Editing a nanobody against a HIRAN domain-containing protein

We start with a 122-residue nanobody, modelled against a HIRAN domain-containing protein from Pseudomonadota.

Target sequence: MNRRSFLSTLTALLGAGGASAATLSLGGQSNTEHRIELLRSPIAGFQYHDGETVWSQLRVADALQLIREADNVHDPRAVRVEWQGHILGYVPRLDNATISYLLDHQQNLQAYITALEESRNPWQRVTFTVHLAT

Starting nanobody: QVQLQESGGGLVQAGGSLRLSCAASGNISSSYATGWYRQAPGKERELVAGIPSEGKTYYADSVKGRFTISRDNAKNTVYLQMNSLKPEDTAVYYCAVGDIGGYGDDDEQPYWGQGTQVTVSS

Predicted starting complex, target first:
């Protein structure tokens, strides 16, 4: 199963709306929520931001904040991934259409780290997931 | 589609220097990052150095302090200055242009050059 199939399926379900920046976290909410997995992905560009500086502090299940960067000159659908205020990188461009659309429509997205691996390949170091909470 | 052409490889004695160039046919200033990868025989491809449009320049631990990546957007060219070369730096070096999606994990790699051989003799 790859992440492209999930994202393509969900894009058709939402209407148009205004864009806004949003930060999402998993802490402090009801434990009876129903969540739809939207994405399971590495963090793009992890090597170019704060990831190496904070590496020893990252833990599986840590909440991640998704920040819409509609003014990003390289990708108008950019979604920045942060951990406790530190920039870790981005949702991969090939997988961010639905995520950016849902954030622009103020939907409740939750993201967290699912795997950490010490690797010489920065692409393999952090795996995270994004869920839609209803 | 960006096309990339690497140049500047060759045979050099250990301790020597080479400067690799990567000329792009497309506009690399719109790219999130440009990087140099290398692959030695029997080894996996590794990211050696990367220069993002915004953020921190990256160097693999094996080359820190010896290699310098730079970009000239006016010439649409990325350079890798390689100093204090060692025999273990022997590899084919590839230039790659990255969007936010990254490189190296997709079975389709349309943004690689053909590579330039670097051989460091002891």
């Amino acid at each position: 199963m790859n992440r492209r199939s999930f994202l393509s399926t969900l894009t058709a379900l939402l209407g148009a709306g205004g864009a806004s920046a949003a930060t999402l976290s998993l802490g402090g909410q009801s434990n009876t929520e129903h969540r739809i997995e939207l994405l399971r992905s590495p963090i793009a560009g992890f090597q170019y931001h704060d990831g190496e500086t904070v590496w020893s502090q990252l833990r599986v299940a840590d909440a991640l904040q998704l920040i819409r960067e509609a003014d990003n000159v390289h990708d108008p659908r950019a979604v920045r991934v942060e951990w406790q205020g530190h920039i870790l990188g981005y949702v991969p461009r090939l997988d961010n259409a639905t995520i950016s659309y849902l954030l622009d429509h103020q939907q409740n997205l939750q993201a967290y780290i699912t795997a950490l691996e010490e690797s010489r390949n920065p692409w393999q170091r952090v795996t995270f997931t994004v869920h839609l909470a209803t | 589609q960006v096309q990339l052409q690497e140049s500047g490889g060759g045979l050099v004695q250990a301790g020597g220097s080479l400067r690799l160039s990567c000329a792009a046919s497309g506009n690399i200033s719109s790219s999130y990052a440009t990087g140099w990868y290398r692959q030695a025989p029997g080894k996996e491809r590794e990211l050696v150095a990367g220069i993002p449009s915004e953020g921190k320049t990256y160097y693999a631990d094996s080359v820190k302090g010896r290699f310098t990546i730079s970009r000239d957007n006016a010439k649409n060219t990325v350079y890798l200055q390689m100093n204090s070369l060692k025999p273990e730096d022997t590899a084919v070096y590839y230039c790659a242009v990255g969007d936010i999606g990254g490189y190296g994990d997709d079975d389709e790699q349309p943004y690689w050059g053909q590579g330039t051989q670097v051989t460091v003799s002891s």

Every structure and binding effect here is computed, not measured. Numbering runs sequentially along each chain, with no antibody scheme.

The nanobody sits mainly on target loops. Its Tyr32, Ala33, Pro52 and Tyr58 surround target Tyr48, while its Lys56 pairs with target Asp50. From CDR3, Asp99 forms a salt bridge with target Arg93, and Asp105 meets target Trp123. Each candidate is compared with the parent sequence, the best design so far.

1. We begin in CDR3 with Gly102Leu + Gly104Pro, probably a worse binder. The glycines offer the target little, and so do their replacements: the leucine only grazes target Ala44, Gly45 and Tyr48, and the proline Met1 and Trp123. Binder Ile100 gains a backbone hydrogen bond to target Tyr48, but binder Tyr32 leaves target Gly45. The loop may be stiffening for little return, and we drop both edits.

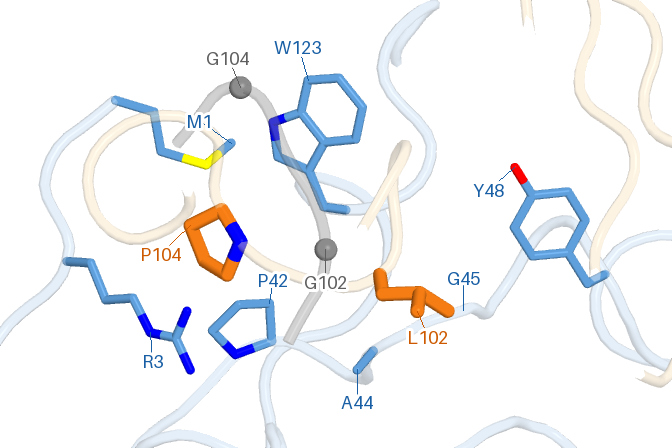
Gly102Leu + Gly104Pro near target Ala44, Tyr48 and Trp123, with old side chains in gray, new ones in orange and target residues in blue. Here and below, any dashes link polar atoms that lie close in one sampled model; the discussion ignores those that don't recur across predictions.

2. With Gly101Tyr + Gly102Leu, the model says the interface becomes much stronger. Where glycine only skimmed the surface, Tyr101 lies against target Asn72, His74 and Tyr90, and its backbone hydrogen-bonds to that of target Arg93. Leu102 now rests on target Arg93 and Leu94. The pose shifts, and binder Tyr32 loses its packing on target Gly45 and Tyr48. An aromatic ring plausibly suits this partly polar, partly aromatic patch, though the edits share the credit. This becomes the parent sequence.

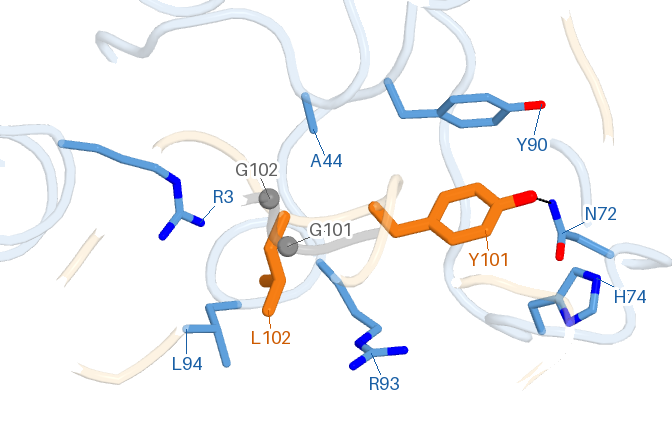
Gly101Tyr + Gly102Leu beside target Asn72, His74, Tyr90, Arg93 and Leu94, with the old binder laid onto the new pose.

3. The Tyr101Gly + Glu108Asp candidate, also edited in CDR3, is predicted to perform far worse than the parent sequence. The model cannot place it reliably, so we have no new contacts to read. Binder Glu108 has no steady partner in the parent sequence, so the likelier cause is removing the ring that lies against target Asn72, His74 and Tyr90. We keep neither edit.

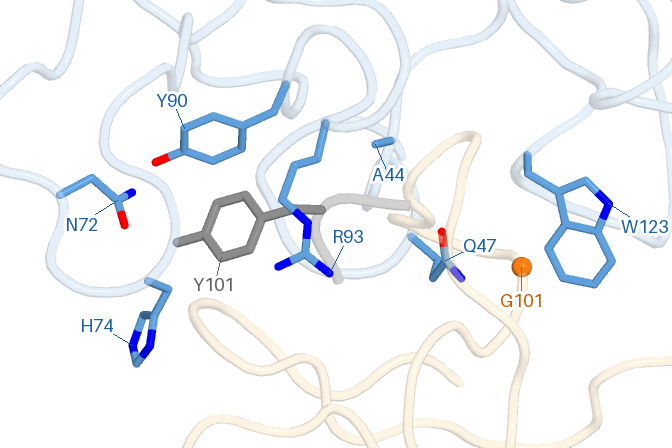
Tyr101Gly near target Asn72, His74 and Tyr90, with the variant laid onto the earlier design's pose.

4. Here we examine Gly55Arg, in CDR2. Predicted binding is greatly diminished. The glycine just brushes target Tyr48, whereas the arginine reaches a salt bridge with target Glu69 but also comes close to target Arg80. Repulsion may offset the new pairing, or this loop may need glycine's backbone freedom. The glycine stays.

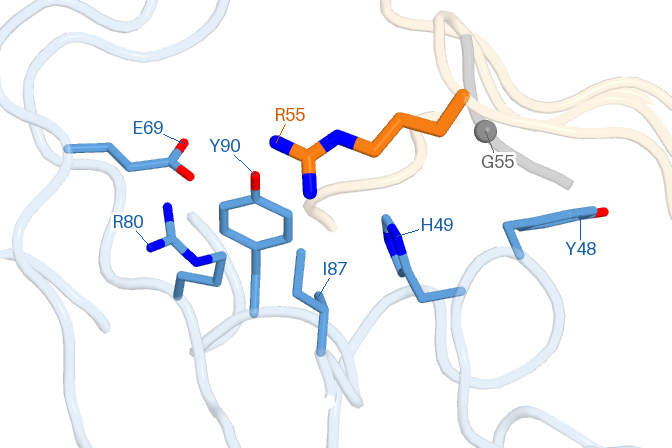
Gly55Arg with target Tyr48, Glu69 and Arg80.

5. For Ser30Glu + Gly55Phe, we'd expect much weaker binding than the parent sequence's. No dependable pose emerges. The candidate replaces a CDR1 serine that hydrogen-bonds to target His74, and again puts bulk at binder position 55. That fits a preference for glycine there, but we cannot separate the edits, and both are discarded.

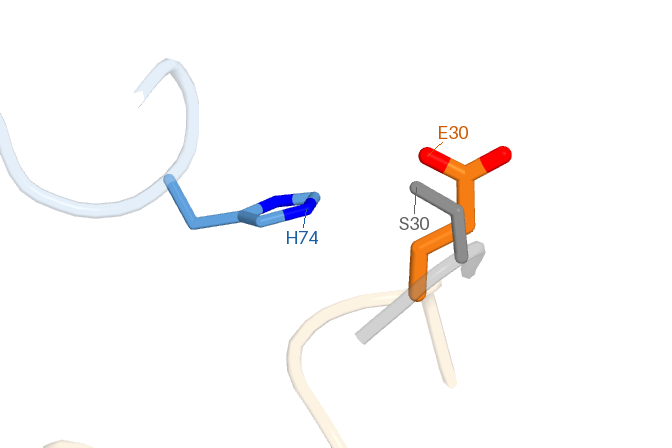
Ser30Glu beside target His74.

6. Next comes Tyr103His in CDR3, probably a neutral change. The tyrosine makes only glancing contact with target Arg3, Arg4, Ala44 and Pro92, while the smaller histidine settles against target Pro42. Elsewhere, binder Asp107 meets target Asn2, and binder Asp105 slips off target Trp123. Gains and losses seem to cancel, so the parent sequence stands.

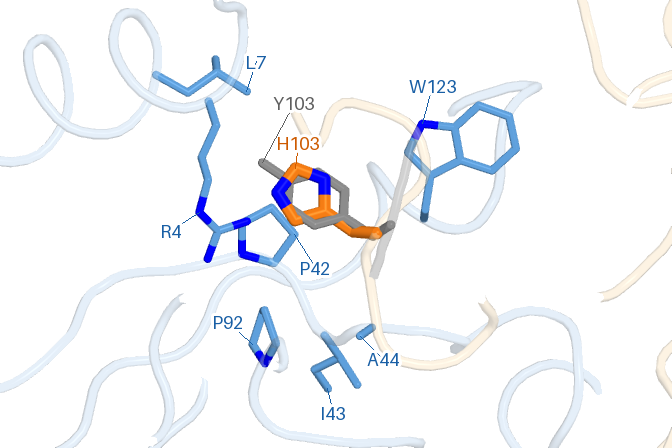
Tyr103His among target Arg4, Pro42, Ala44 and Pro92.

7. Given Tyr101Asn + Tyr103Trp, the model says the interface weakens sharply. Asn101 hydrogen-bonds to target Asp75 and touches Tyr90 and Arg93, but gives up the tyrosine's contacts with target Asn72 and His74 and the backbone bond to Arg93. Trp103, like the tyrosine before it, finds only faint contacts. Binder Ile100 also loses a backbone bond to target Gly45. A small polar group seems a poor substitute for the ring at 101, although the tryptophan may contribute. Neither edit is retained.

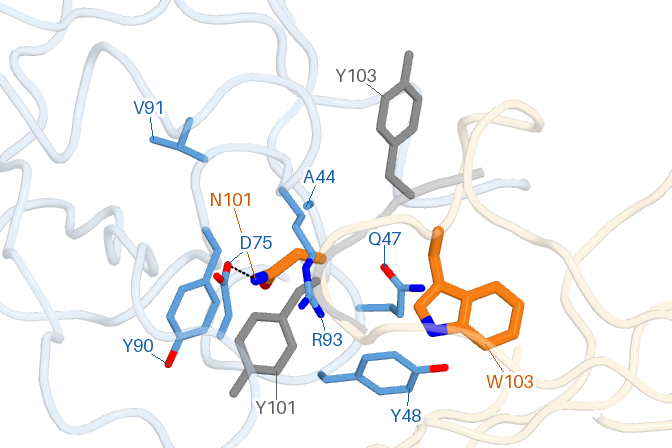
Tyr101Asn + Tyr103Trp with target Tyr48, Asp75, Tyr90 and Arg93.

8. The Tyr103Arg candidate is predicted to perform better than the parent sequence. In place of the loosely held ring, arginine lays its long chain against target Pro42 and Pro92 and ends in a salt bridge with target Asp95. The site appears to reward a nonpolar stem with a positive tip, which the aromatic residues do not supply. We carry this edit forward.

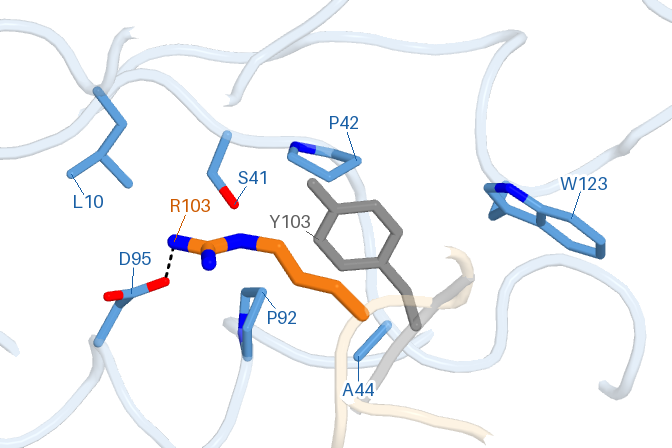
Tyr103Arg with target Pro42, Pro92 and Asp95.

9. Now consider Tyr58Lys + Asp105Trp. Predicted binding falls steeply, and the model finds no trustworthy placement. In the parent sequence, CDR2's Tyr58 spans target Gln47, Tyr48, Glu52 and Pro122, whereas CDR3's Asp105 only skims target Trp123. A flexible lysine probably cannot replace that broad ring, though the bulky tryptophan could also be disruptive. We set both aside.

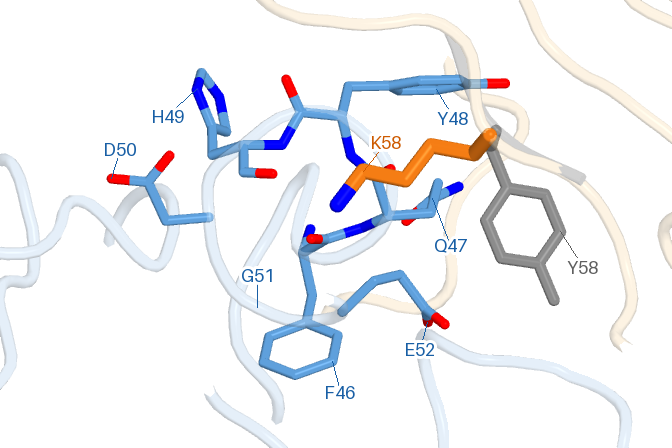
Tyr58Lys near target Gln47, Tyr48 and Glu52, with the variant laid onto the earlier design's pose.

10. For Leu102Arg + Gly104Phe, we'd expect stronger binding than the parent sequence's. Arg102 keeps the leucine's contact with target Arg93, despite their like charges, but lets go of target Leu94. Phe104 turns glycine's faint touch on target Trp123 into real packing. Binder Glu54 also gains a hydrogen bond to target His74, and binder Tyr101 closes against target Arg93. The meeting of aromatic rings is a plausible source of the gain, but neither edit is tested alone. Both enter the parent sequence.

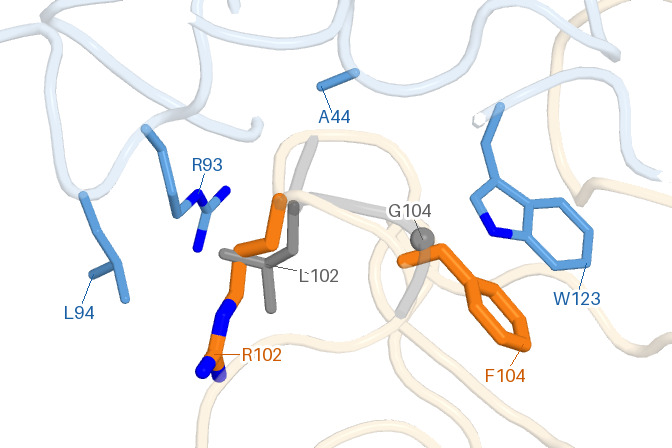
Leu102Arg + Gly104Phe with target Arg93, Leu94 and Trp123.

11. Back in CDR2 we have Pro52Arg, probably a much worse binder. Like the proline, the arginine leans on target Tyr48, and it adds hydrogen bonds to that residue's backbone and to target His49. But its neighbours pay: binder Lys56 loses its backbone bond to target Tyr48, Glu54 its bond to target His74, and Tyr101 its packing against target Asn72. The compact, rigid proline may hold the loop in shape, and it stays.

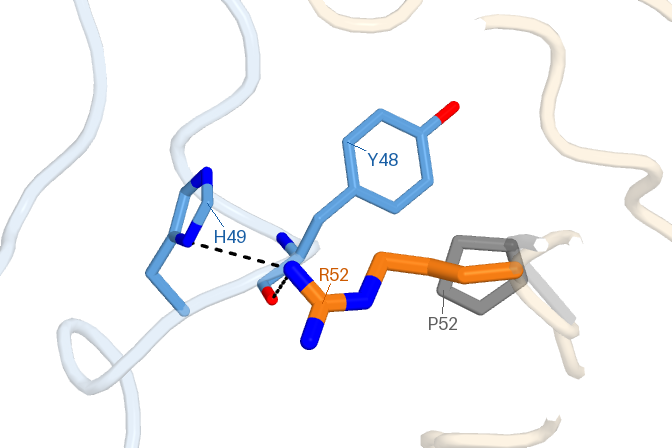
Pro52Arg beside target Tyr48 and His49.

12. With Tyr58Arg + Phe104Trp, the model says the interface becomes far weaker. Arg58 touches target Tyr48 and His49 and pairs with Asp50, but abandons target Gln47, Glu52 and Pro122. Trp104 keeps target Trp123 and also reaches Tyr48. Meanwhile, binder Leu47 loses its hold on target Asn121 and Trp123, and binder Pro52 leaves target Tyr48. Both candidates with a positive residue at 58 fare badly, suggesting that the ring matters, though each carries a second edit. The parent sequence is unchanged.

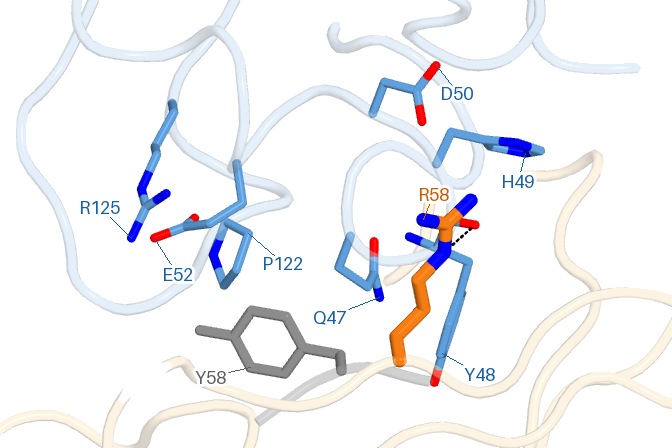
Tyr58Arg with target Gln47, Tyr48, His49, Asp50, Glu52 and Pro122.

13. The Arg103Met candidate is predicted to perform far worse than the parent sequence. Methionine is long but uncharged: it cannot pair with target Asp95, loses target Pro42, and only brushes Ala44 and Pro92. The pose shifts, and although new polar contacts form, binder Ser30 and Ser31 come away from target His74. This supports the idea that the charged tip anchors the side chain, so we keep arginine.

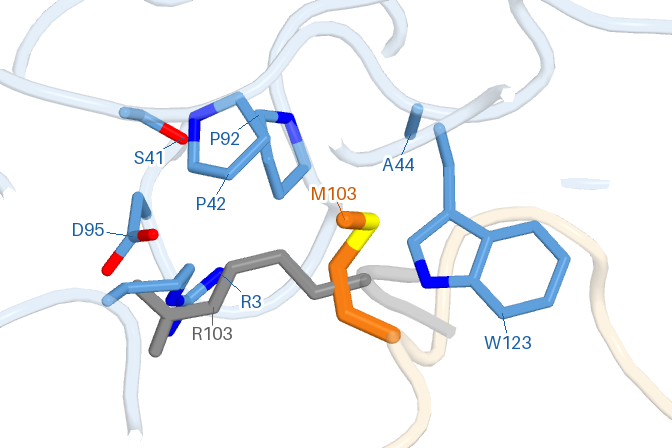
Arg103Met with target Pro42, Ala44, Pro92 and Asp95.

14. Here we look at Ser30Thr, in CDR1. Predicted binding is essentially unaffected. Threonine keeps a hydroxyl on a short side chain and makes the same hydrogen bond to target His74. Its extra methyl appears to add nothing, and serine remains.

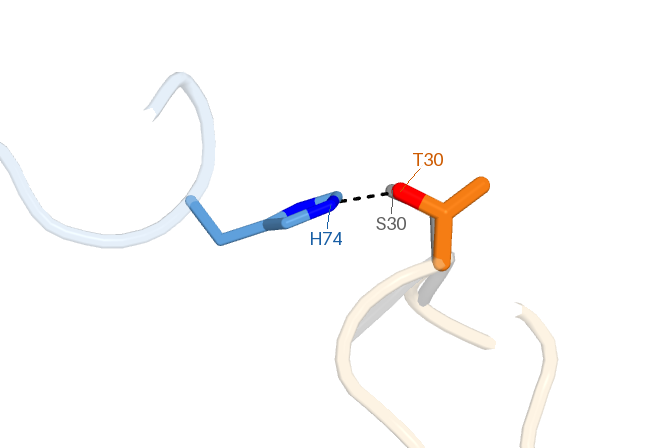
Ser30Thr beside target His74.

15. For Ser30Gln + Ala33Ile, both in CDR1, we'd expect weaker binding than the parent sequence's. The longer glutamine loses the hydrogen bond and only grazes target His74, while isoleucine rests on target Tyr48 as alanine does. Binder Glu46 and Tyr101 also lose packing against target Arg120 and Asn72, respectively. The missing hydrogen bond may explain this, as may extra bulk at 33. Neither edit is kept.

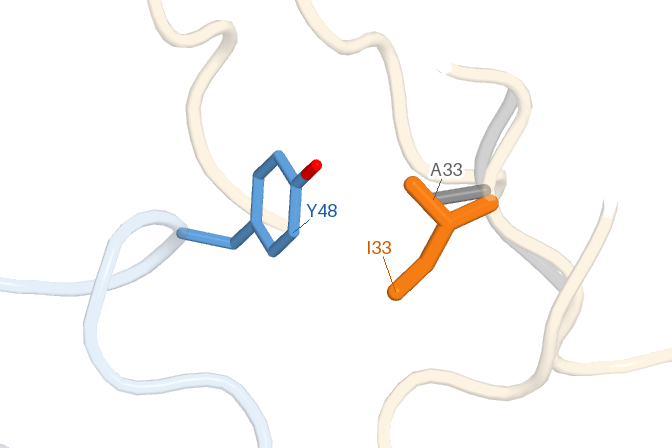
Ala33Ile beside target Tyr48.

The best design overall is candidate 10, which differs from the start by Gly101Tyr + Gly102Arg + Tyr103Arg + Gly104Phe. It has a confidently modelled interface and is predicted to bind far better than the starting nanobody.

Final sequence: QVQLQESGGGLVQAGGSLRLSCAASGNISSSYATGWYRQAPGKERELVAGIPSEGKTYYADSVKGRFTISRDNAKNTVYLQMNSLKPEDTAVYYCAVGDIYRRFDDDEQPYWGQGTQVTVSS

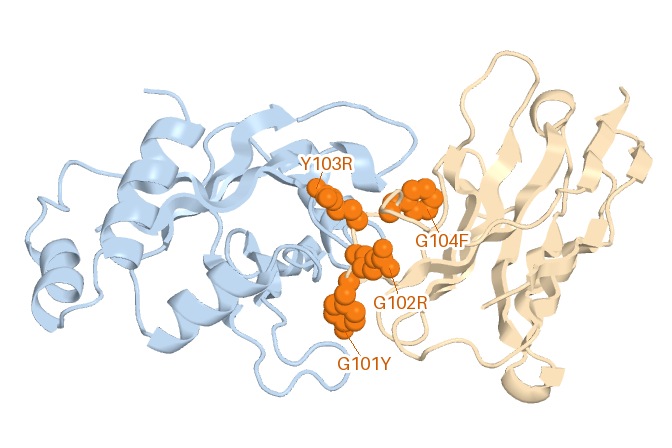
The whole final complex, with the target in pale blue, the binder in pale orange and side chains that differ from the start as orange spheres.

So what does this target want? The predictions favor a CDR3 that reaches several neighbouring patches: tyrosine at 101 against target Asn72, His74, Tyr90 and Arg93; arginine at 103 crossing target Pro42 and Pro92 to Asp95; and, less certainly, phenylalanine at 104 on target Trp123. At 102, leucine and arginine both find target Arg93.

Around target Tyr48, they favor keeping the binder's compact Pro52, Gly55 and broad Tyr58, along with Lys56's backbone bond. At binder position 30, a short side chain with a hydroxyl, serine or threonine, serves target His74. They disfavor shrinking 101, putting methionine at 103, enlarging 52 or 55, and trading the ring at 58 for a charge. Above all, they warn against a new salt bridge or hydrogen bond that comes at the cost of established contacts.